Client: How does a nanobody grip a helical surface where aromatic and aliphatic side chains lie among polar and charged ones?

Consultant: It must cover the greasy parts without stranding polar groups. Every structure and binding effect here is predicted by computation, not measured.

Client: The target is the bacteriophage P22 antirepressor protein C-terminal domain-containing protein from Rodentibacter pneumotropicus: MTNRSNEKGRQIRKYFIECEKQAKLLQLALPEPPKMYQRDLTEKEMQDWCWAWYALRNYIDLTDKLQKQFGGFGGDYARAIRQLNERYGKLPQEMLPMLQRITAEFNQDITYGNG

The starting nanobody, numbered sequentially like the target, is our first baseline: QVQLVESGGGSVQAGGSLRLSCAASGNTDSIELYGWFRQAPGKEREGVAALLPPVLLAYYADSVKGRFTVSLDNAKNTVYLQMNSLKPEDTALYYCAAVFDPGPGKPLDEGEYDYWGQGTQVTVSA

A model of the two together, with the target as the first chain:
């Protein structure tokens, strides 16, 4: 969902609100809403976050390939590779929606002059 | 490998708009950074905009910030450059570029890109 106009952006946000509402109906408990924190990022800080994510994704992709290649071997390196994949392997995918949301807001700010 | 084909160039009066398209074909799933570059007569080629598709981070040269917008249609493997408020100094041959394995340093540096289109001409009259 990278193509937005003001009207389409409003419709996309309404769609995500509806999806979140359906997900909450599947939960049997009503937890407290998460506490929100507001912080500004400089252009460089936003870029550094995105490239840190990109690097992490690439390192995880590499360890996944190594595990497939060496997964039947014993030893300290094979064990370390398995542990890295099991512990962190899903982290890039889990972080991606948050980064895409933040970059969408950042791209709009630098494109439309909200500064 | 990857082929990049630009389109959408043309002539427009100052203050006008154009949208450039860059259709990518071949091993497009491996593309991790798209760039738009331009070369005016007698000048070096310069970076204009770039897009890092996984996180959708955009880069713009200072001279085009607020006027140009880069975007991607993944379903069509097509990257766009929307150019608004065009000026005569935007007149140039515009190139699309791509790379599989970008670094964080200089997304607007032509040395970071491996694949290039043939270019599409944009002419902005006063």
């Amino acid at each position: 969902m990278t193509n937005r106009s003001n009207e389409k952006g409003r419709q996309i946000r309404k769609y995500f609100i509806e999806c979140e509402k359906q997900a909450k109906l599947l939960q049997l408990a009503l937890p407290e809403p998460p506490k929100m924190y507001q912080r500004d990022l400089t252009e460089k800080e936003m870029q550094d976050w995105c490239w840190a994510w990109y690097a992490l994704r690439n390192y995880i992709d590499l360890t996944d390939k190594l595990q497939k290649q060496f997964g039947g071997f014993g030893g300290d390196y094979a064990r370390a590779i398995r542990q890295l994949n099991e512990r962190y392997g899903k982290l890039p995918q889990e972080m991606l929606p948050m980064l895409q949301r933040i970059t969408a807001e950042f791209n709009q700010d630098i494109t439309y002059g909200n500064g | 490998q990857v082929q990049l084909v630009e389109s959408g160039g043309g002539s427009v009066q100052a203050g006008g708009s154009l949208r450039l398209s860059c259709a990518a074909s071949g091993n497009t799933d491996s593309i991790e950074l798209y760039g738009w570059f331009r070369q005016a007569p007698g000048k070096e080629r310069e970076g204009v905009a770039a897009l890092l598709p996984p996180v959708l981070l955009a880069y713009y040269a200072d001279s085009v910030k607020g006027r140009f917008t880069v975007s991607l249609d993944n379903a069509k493997n097509t990257v766009y450059l929307q150019m608004n408020s065009l000026k005569p100094e935007d007149t140039a041959l515009y190139y699309c570029a791509a790379v599989f394995d970008p670094g964080p340093g200089k997304p607007l540096d032509e040395g970071e890109y491996d694949y290039w289109g043939q270019g599409t001409q944009v002419t902005v009259s006063a």

Trial 1 is P53S/G103E. The binder's Pro53 has no lasting target contact, and Gly103 grazes the target's Trp51.

Consultant: The pair is predicted to improve binding and becomes the baseline. Binder Glu32 gains a hydrogen bond to target Tyr54, but the edited positions touch no more than before, so the cause is unclear.

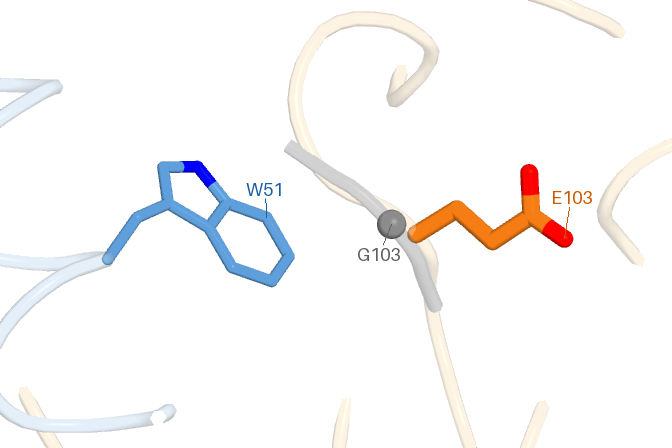
G103E beside target Trp51, with the old side chain gray, the new one orange and target residues blue. Here and below, any dashes link polar atoms that lie close in one sampled model; the text goes by what most predictions agree on, which may be fewer bonds.

Client: Trial 2 is V55W/L57H/A58Y, in CDR2. Val55 packs against the target's Cys50, Trp53 and Leu99, Leu57 against its Gln47, Cys50, Thr103 and Phe106, and Ala58 against its Asn107.

Consultant: These edits are predicted to impair binding severely. No reliable pose emerges; three bulky rings may overcrowd this closely packed loop.

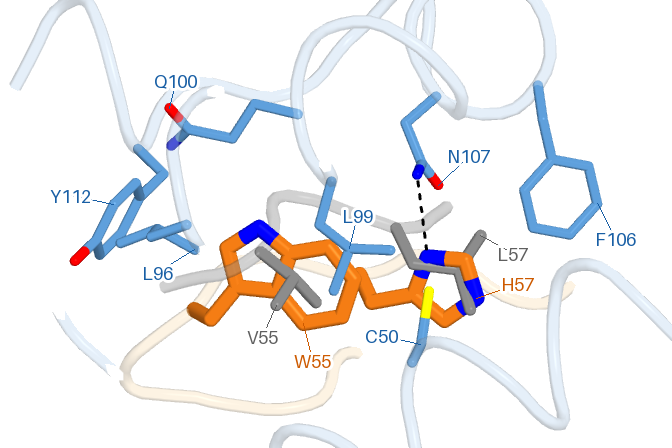
V55W/L57H with target Cys50, Leu99 and Phe106.

Client: What about trial 3, E32D/L52F? Glu32, in CDR1, contacts target Tyr54 and forms a salt bridge with target Arg57. Leu52 rests on target Trp51.

Consultant: Binding is predicted to improve, and both edits carry forward. Asp32 keeps those contacts, while Phe52 also reaches the target's Cys50 and Tyr54. Broader packing or the shorter acid could be responsible.

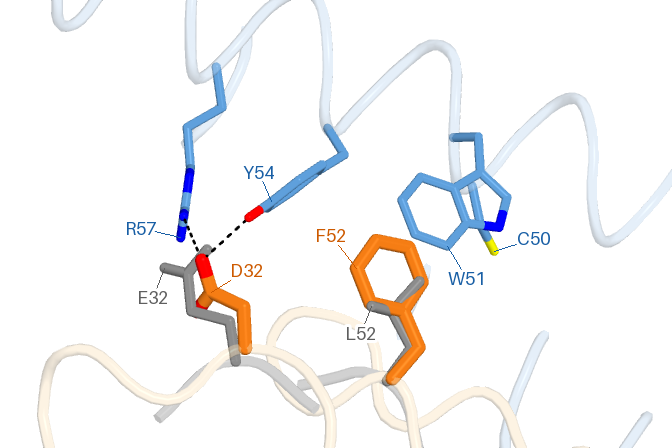
E32D/L52F with target Cys50, Trp51, Tyr54 and Arg57.

Client: Trial 4 is F52L/L56G. Phe52 has those three partners, and Leu56 hydrogen-bonds through its backbone to target Asn107.

Consultant: This is predicted to impair binding, so the baseline stands. Leu52 covers only target Trp51, and Gly56 keeps the backbone bond. Reduced packing or glycine's flexibility may be the cost.

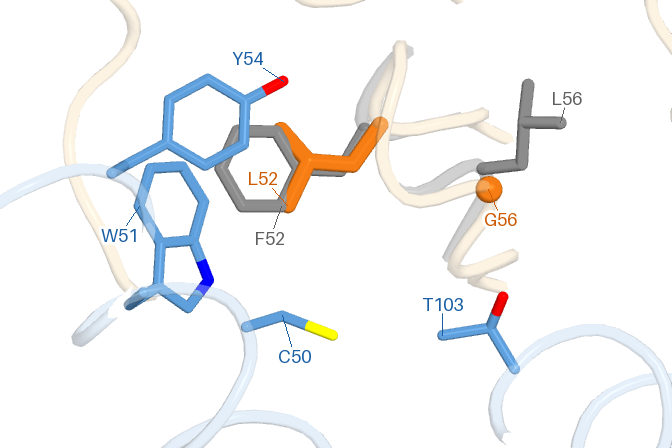
F52L/L56G with target Cys50, Trp51, Tyr54 and Thr103.

Client: Trial 5 is F52L/A58P/K106G. Phe52 packs as before, Ala58 has a backbone bond to target Asn107, and Lys106, in CDR3, has no stable contact.

Consultant: Together they are predicted to improve binding, giving a new baseline. Leu52 again covers less, but Pro58 packs against the target's Phe106 and Asn107. In the binder's framework, Tyr60 gains a hydrogen bond to target Asn107, and Thr69 to target Thr111. Leu56's backbone switches to target Thr103. Proline may brace the loop favorably, though no edit is isolated.

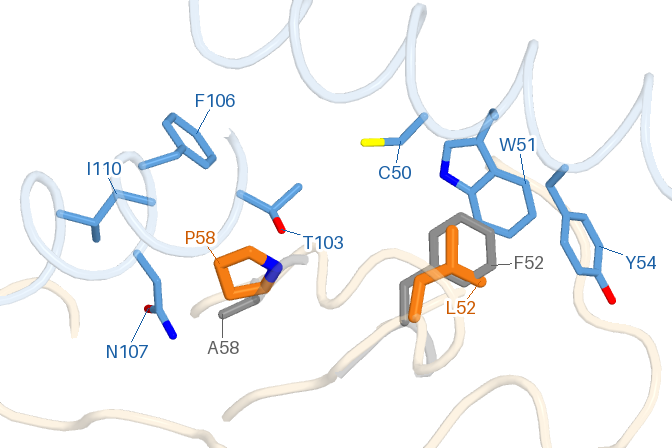
A58P/F52L with target Trp51, Tyr54, Phe106 and Asn107.

Client: Trial 6 is L57I/Y59H. Leu57 lies between the target's Gln47, Cys50, Thr103 and Phe106. Tyr59 packs on its Gln47 and hydrogen-bonds to its Trp51.

Consultant: The pair is predicted to impair binding greatly. His59 retains the hydrogen bond, but Ile57 trades target Phe106 for Met46. The pose shifts, and binder Tyr60 loses the target's Asn107 and Ile110. Side-chain shape probably matters here, beyond hydrophobicity.

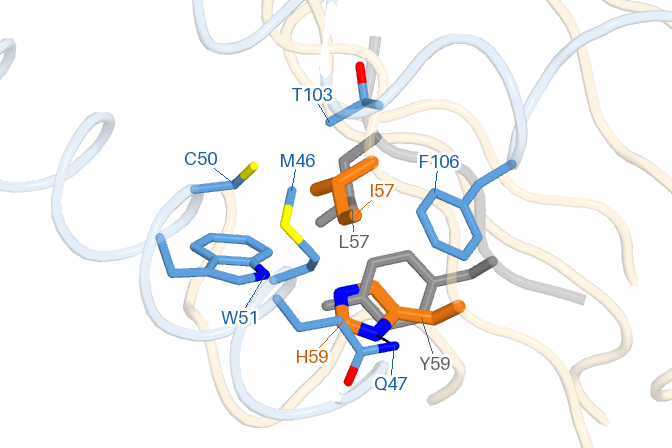
L57I/Y59H with target Met46, Gln47, Trp51 and Phe106.

Client: Trial 7 is D32E/P58A. Asp32 holds the target's Tyr54 and Arg57, and Pro58 its Phe106 and Asn107.

Consultant: Reverting both is predicted to impair binding. Glu32 keeps its partners, but Ala58 misses target Phe106, and the binder's Tyr60, Thr69 and Val70 lose hydrogen bonds. That fits the idea that proline helps seat the framework.

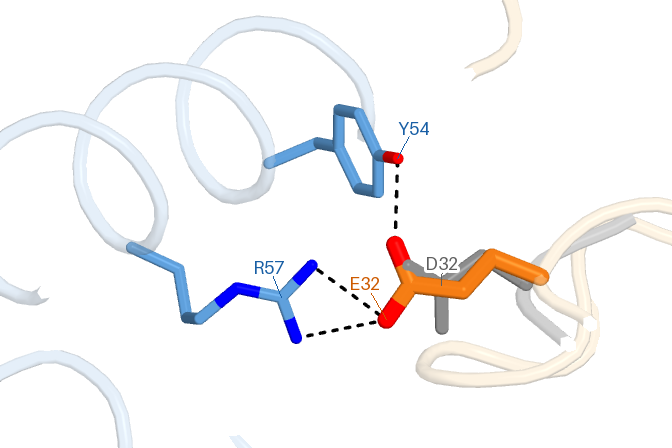
D32E with target Tyr54 and Arg57.

Client: And trial 8, L52F/Y59S/D101E? Leu52 touches target Trp51, Tyr59 its Gln47 and Trp51, and Asp101 brushes its Tyr54 and Asn58.

Consultant: Here binding is predicted to be heavily impaired. Phe52 spreads further, but Ser59 loses the Trp51 bond and hardly reaches Gln47. Glu101 only skims target Tyr54, and binder Phe100 loses its backbone bond there. Serine is probably too short to replace tyrosine.

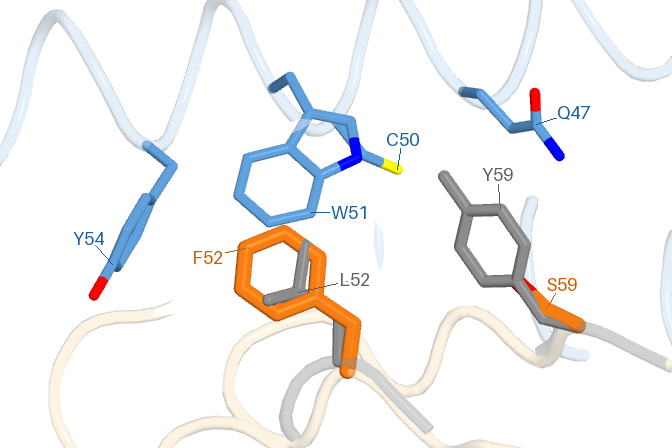
L52F/Y59S with target Gln47, Cys50, Trp51 and Tyr54.

Client: Trial 9 is V55Y/L57I. Both old residues pack on target Cys50, with Val55 also against its Trp53 and Leu99, and Leu57 against its Phe106.

Consultant: They are predicted to impair binding drastically, leaving no dependable pose. As in trial 2, an aromatic ring may not fit at 55, although Leu57 changes both times.

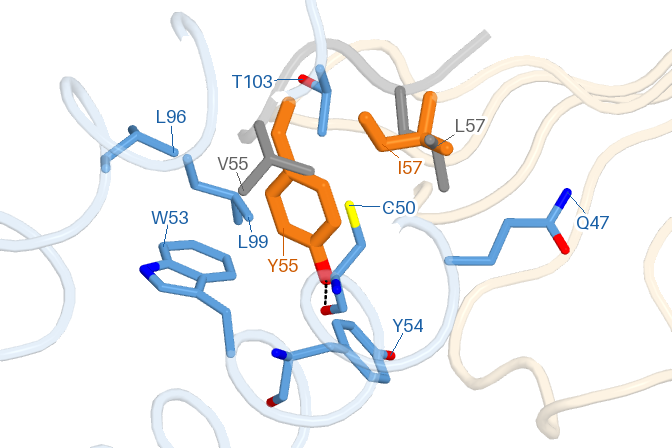
V55Y/L57I with target Cys50, Trp53, Leu99 and Thr103.

Client: Trial 10 is D32S/P54L. Asp32 pairs with the target's Arg57 and Tyr54. Pro54 packs on its Trp53 and makes a backbone bond to its Gln100.

Consultant: The change is predicted to impair binding. Leu54 preserves proline's contacts, whereas Ser32 loses both salt bridge and hydrogen bond. The missing charge is a likely cause, though proline's stiffness may count too.

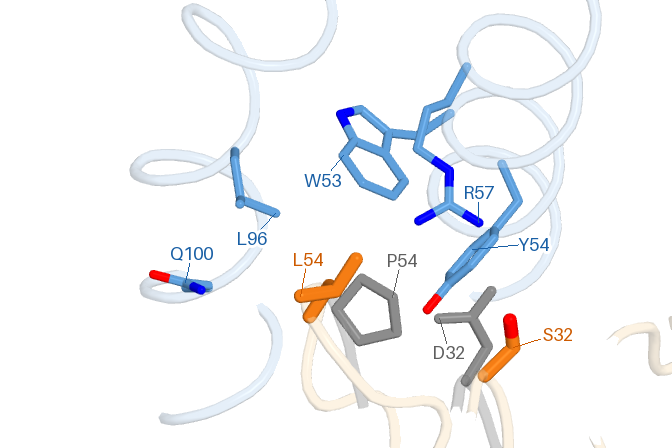
P54L/D32S with target Trp53, Tyr54, Arg57 and Gln100.

Client: Trial 11 is D32I/L56W/Y59Q. Asp32 and Tyr59 make their polar contacts with the target's Arg57, Tyr54 and Trp51. Leu56 packs on its Gln100 and bonds to its Thr103.

Consultant: This set is predicted to impair binding sharply. Ile32 and Trp56 keep only packing, Gln59 scarcely touches target Gln47, and three framework hydrogen bonds disappear. So much lost polar pairing plausibly explains it.

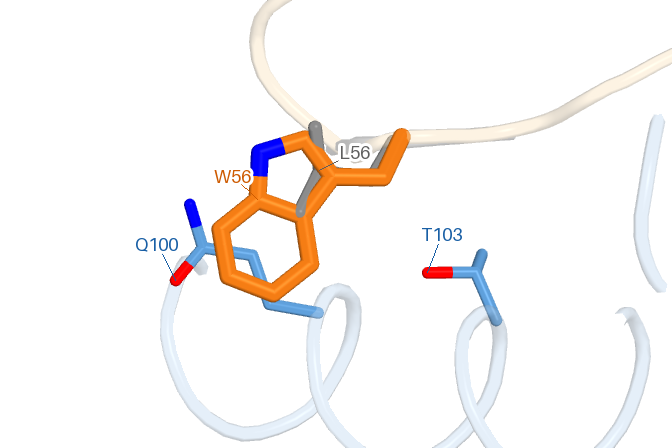
L56W with target Gln100 and Thr103.

Client: Trial 12 is D32E/L52V/L56V. The old residues respectively meet the target's Tyr54 and Arg57, its Trp51, and its Gln100 and Thr103.

Consultant: Conservative as they look, they are predicted to impair binding greatly. Glu32 keeps the salt bridge but loses the hydrogen bond. Val52 adds target Tyr54, yet Val56 only grazes target Thr103, and binder Tyr60 and Thr69 lose their bonds. Branching near the backbone may unsettle CDR2.

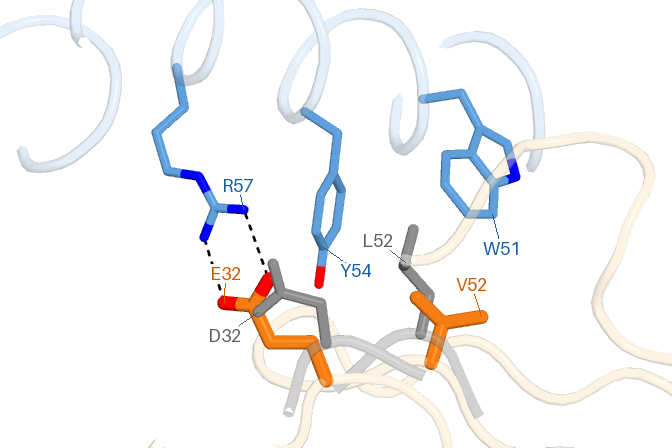
D32E/L52V with target Trp51, Tyr54 and Arg57.

Client: Trial 13 is L52F/E103D. Leu52 packs on target Trp51, which Glu103 just brushes.

Consultant: Binding is predicted to be impaired. Asp103 remains marginal. Phe52 regains the target's Cys50 and Tyr54, but the binder's Leu56, Thr69 and Val70 lose hydrogen bonds. The ring's benefit, if any, may depend on the surrounding loop.

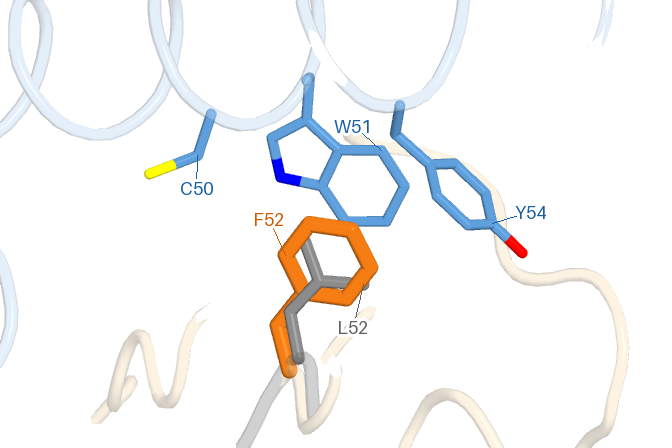
L52F with target Cys50, Trp51 and Tyr54.

Client: Trial 14 is L57P/Y59F. Leu57 spans the target's Gln47, Cys50, Thr103 and Phe106, and Tyr59 bonds to its Trp51.

Consultant: These are predicted to impair binding severely. Pro57 retains only target Thr103. Phe59 still packs but lacks a hydroxyl for hydrogen bonding. The pose moves and binder Pro54 loses its partners, perhaps because proline reshapes the loop.

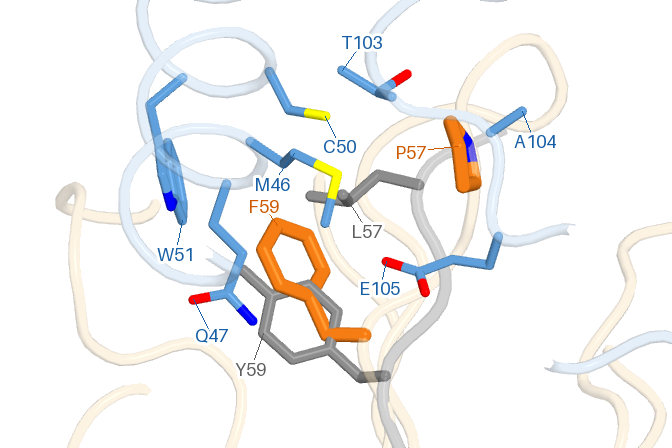
L57P/Y59F with target Gln47, Cys50, Trp51 and Thr103.

Client: Trial 15 is L57H/P104Y. Leu57 has the same partners, and Pro104, in CDR3, rests on target Trp51.

Consultant: The pair is predicted to impair binding by a wide margin. His57 keeps leucine's partners and hydrogen-bonds to target Thr103, while Tyr104 bonds to target Asp48. However, the binder's Val55 and Leu56 lose their backbone bonds to Thr103. The new bonds may come at the expense of the loop's fit.

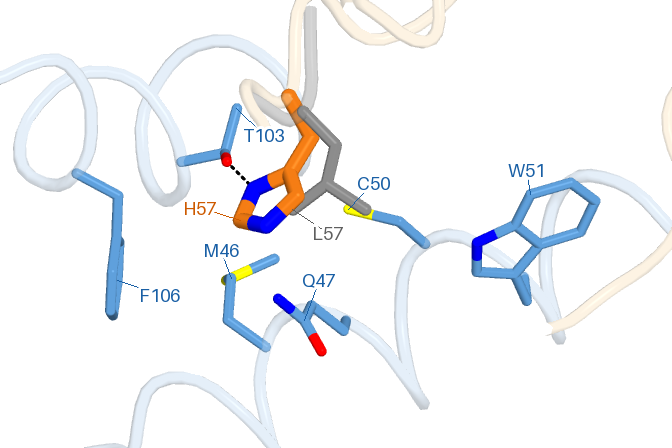
L57H with target Met46, Cys50, Thr103 and Phe106.

Client: Which design is best overall, and what does this target want?

Consultant: The trial 5 design, carrying E32D/P53S/A58P/G103E/K106G, is predicted to improve binding greatly over the start, with a confidently modelled interface: QVQLVESGGGSVQAGGSLRLSCAASGNTDSIDLYGWFRQAPGKEREGVAALLSPVLLPYYADSVKGRFTVSLDNAKNTVYLQMNSLKPEDTALYYCAAVFDPEPGGPLDEGEYDYWGQGTQVTVSA

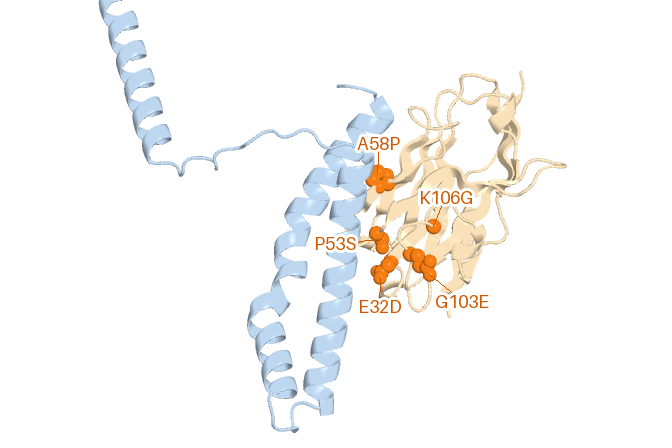
The final complex, with the target pale blue, the binder pale orange and side chains differing from the start as orange spheres.

Consultant: Edits always come in groups, so individual preferences are inferences. The predictions favor a snug, aliphatic CDR2: Pro54 and Val55 against the target's Trp53, Leu56 against its Gln100, Leu57 between its Cys50 and Phe106, and Pro58 beside its Asn107. Binder Leu52, Pro102 and Pro104 suffice to cover target Trp51.

Around that core, they favor an acid at binder position 32, probably aspartate, facing target Arg57, and tyrosine at 59 to both pack and hydrogen-bond. The framework contributes Tyr60, Thr69 and Val70 at the target's Asn107 and Thr111, and Lys65 at its Glu43.

They disfavor large rings at 55, replacing Leu56, Leu57 or Tyr59, removing the charge at 32, and gaining side-chain contacts at the cost of backbone and framework hydrogen bonds.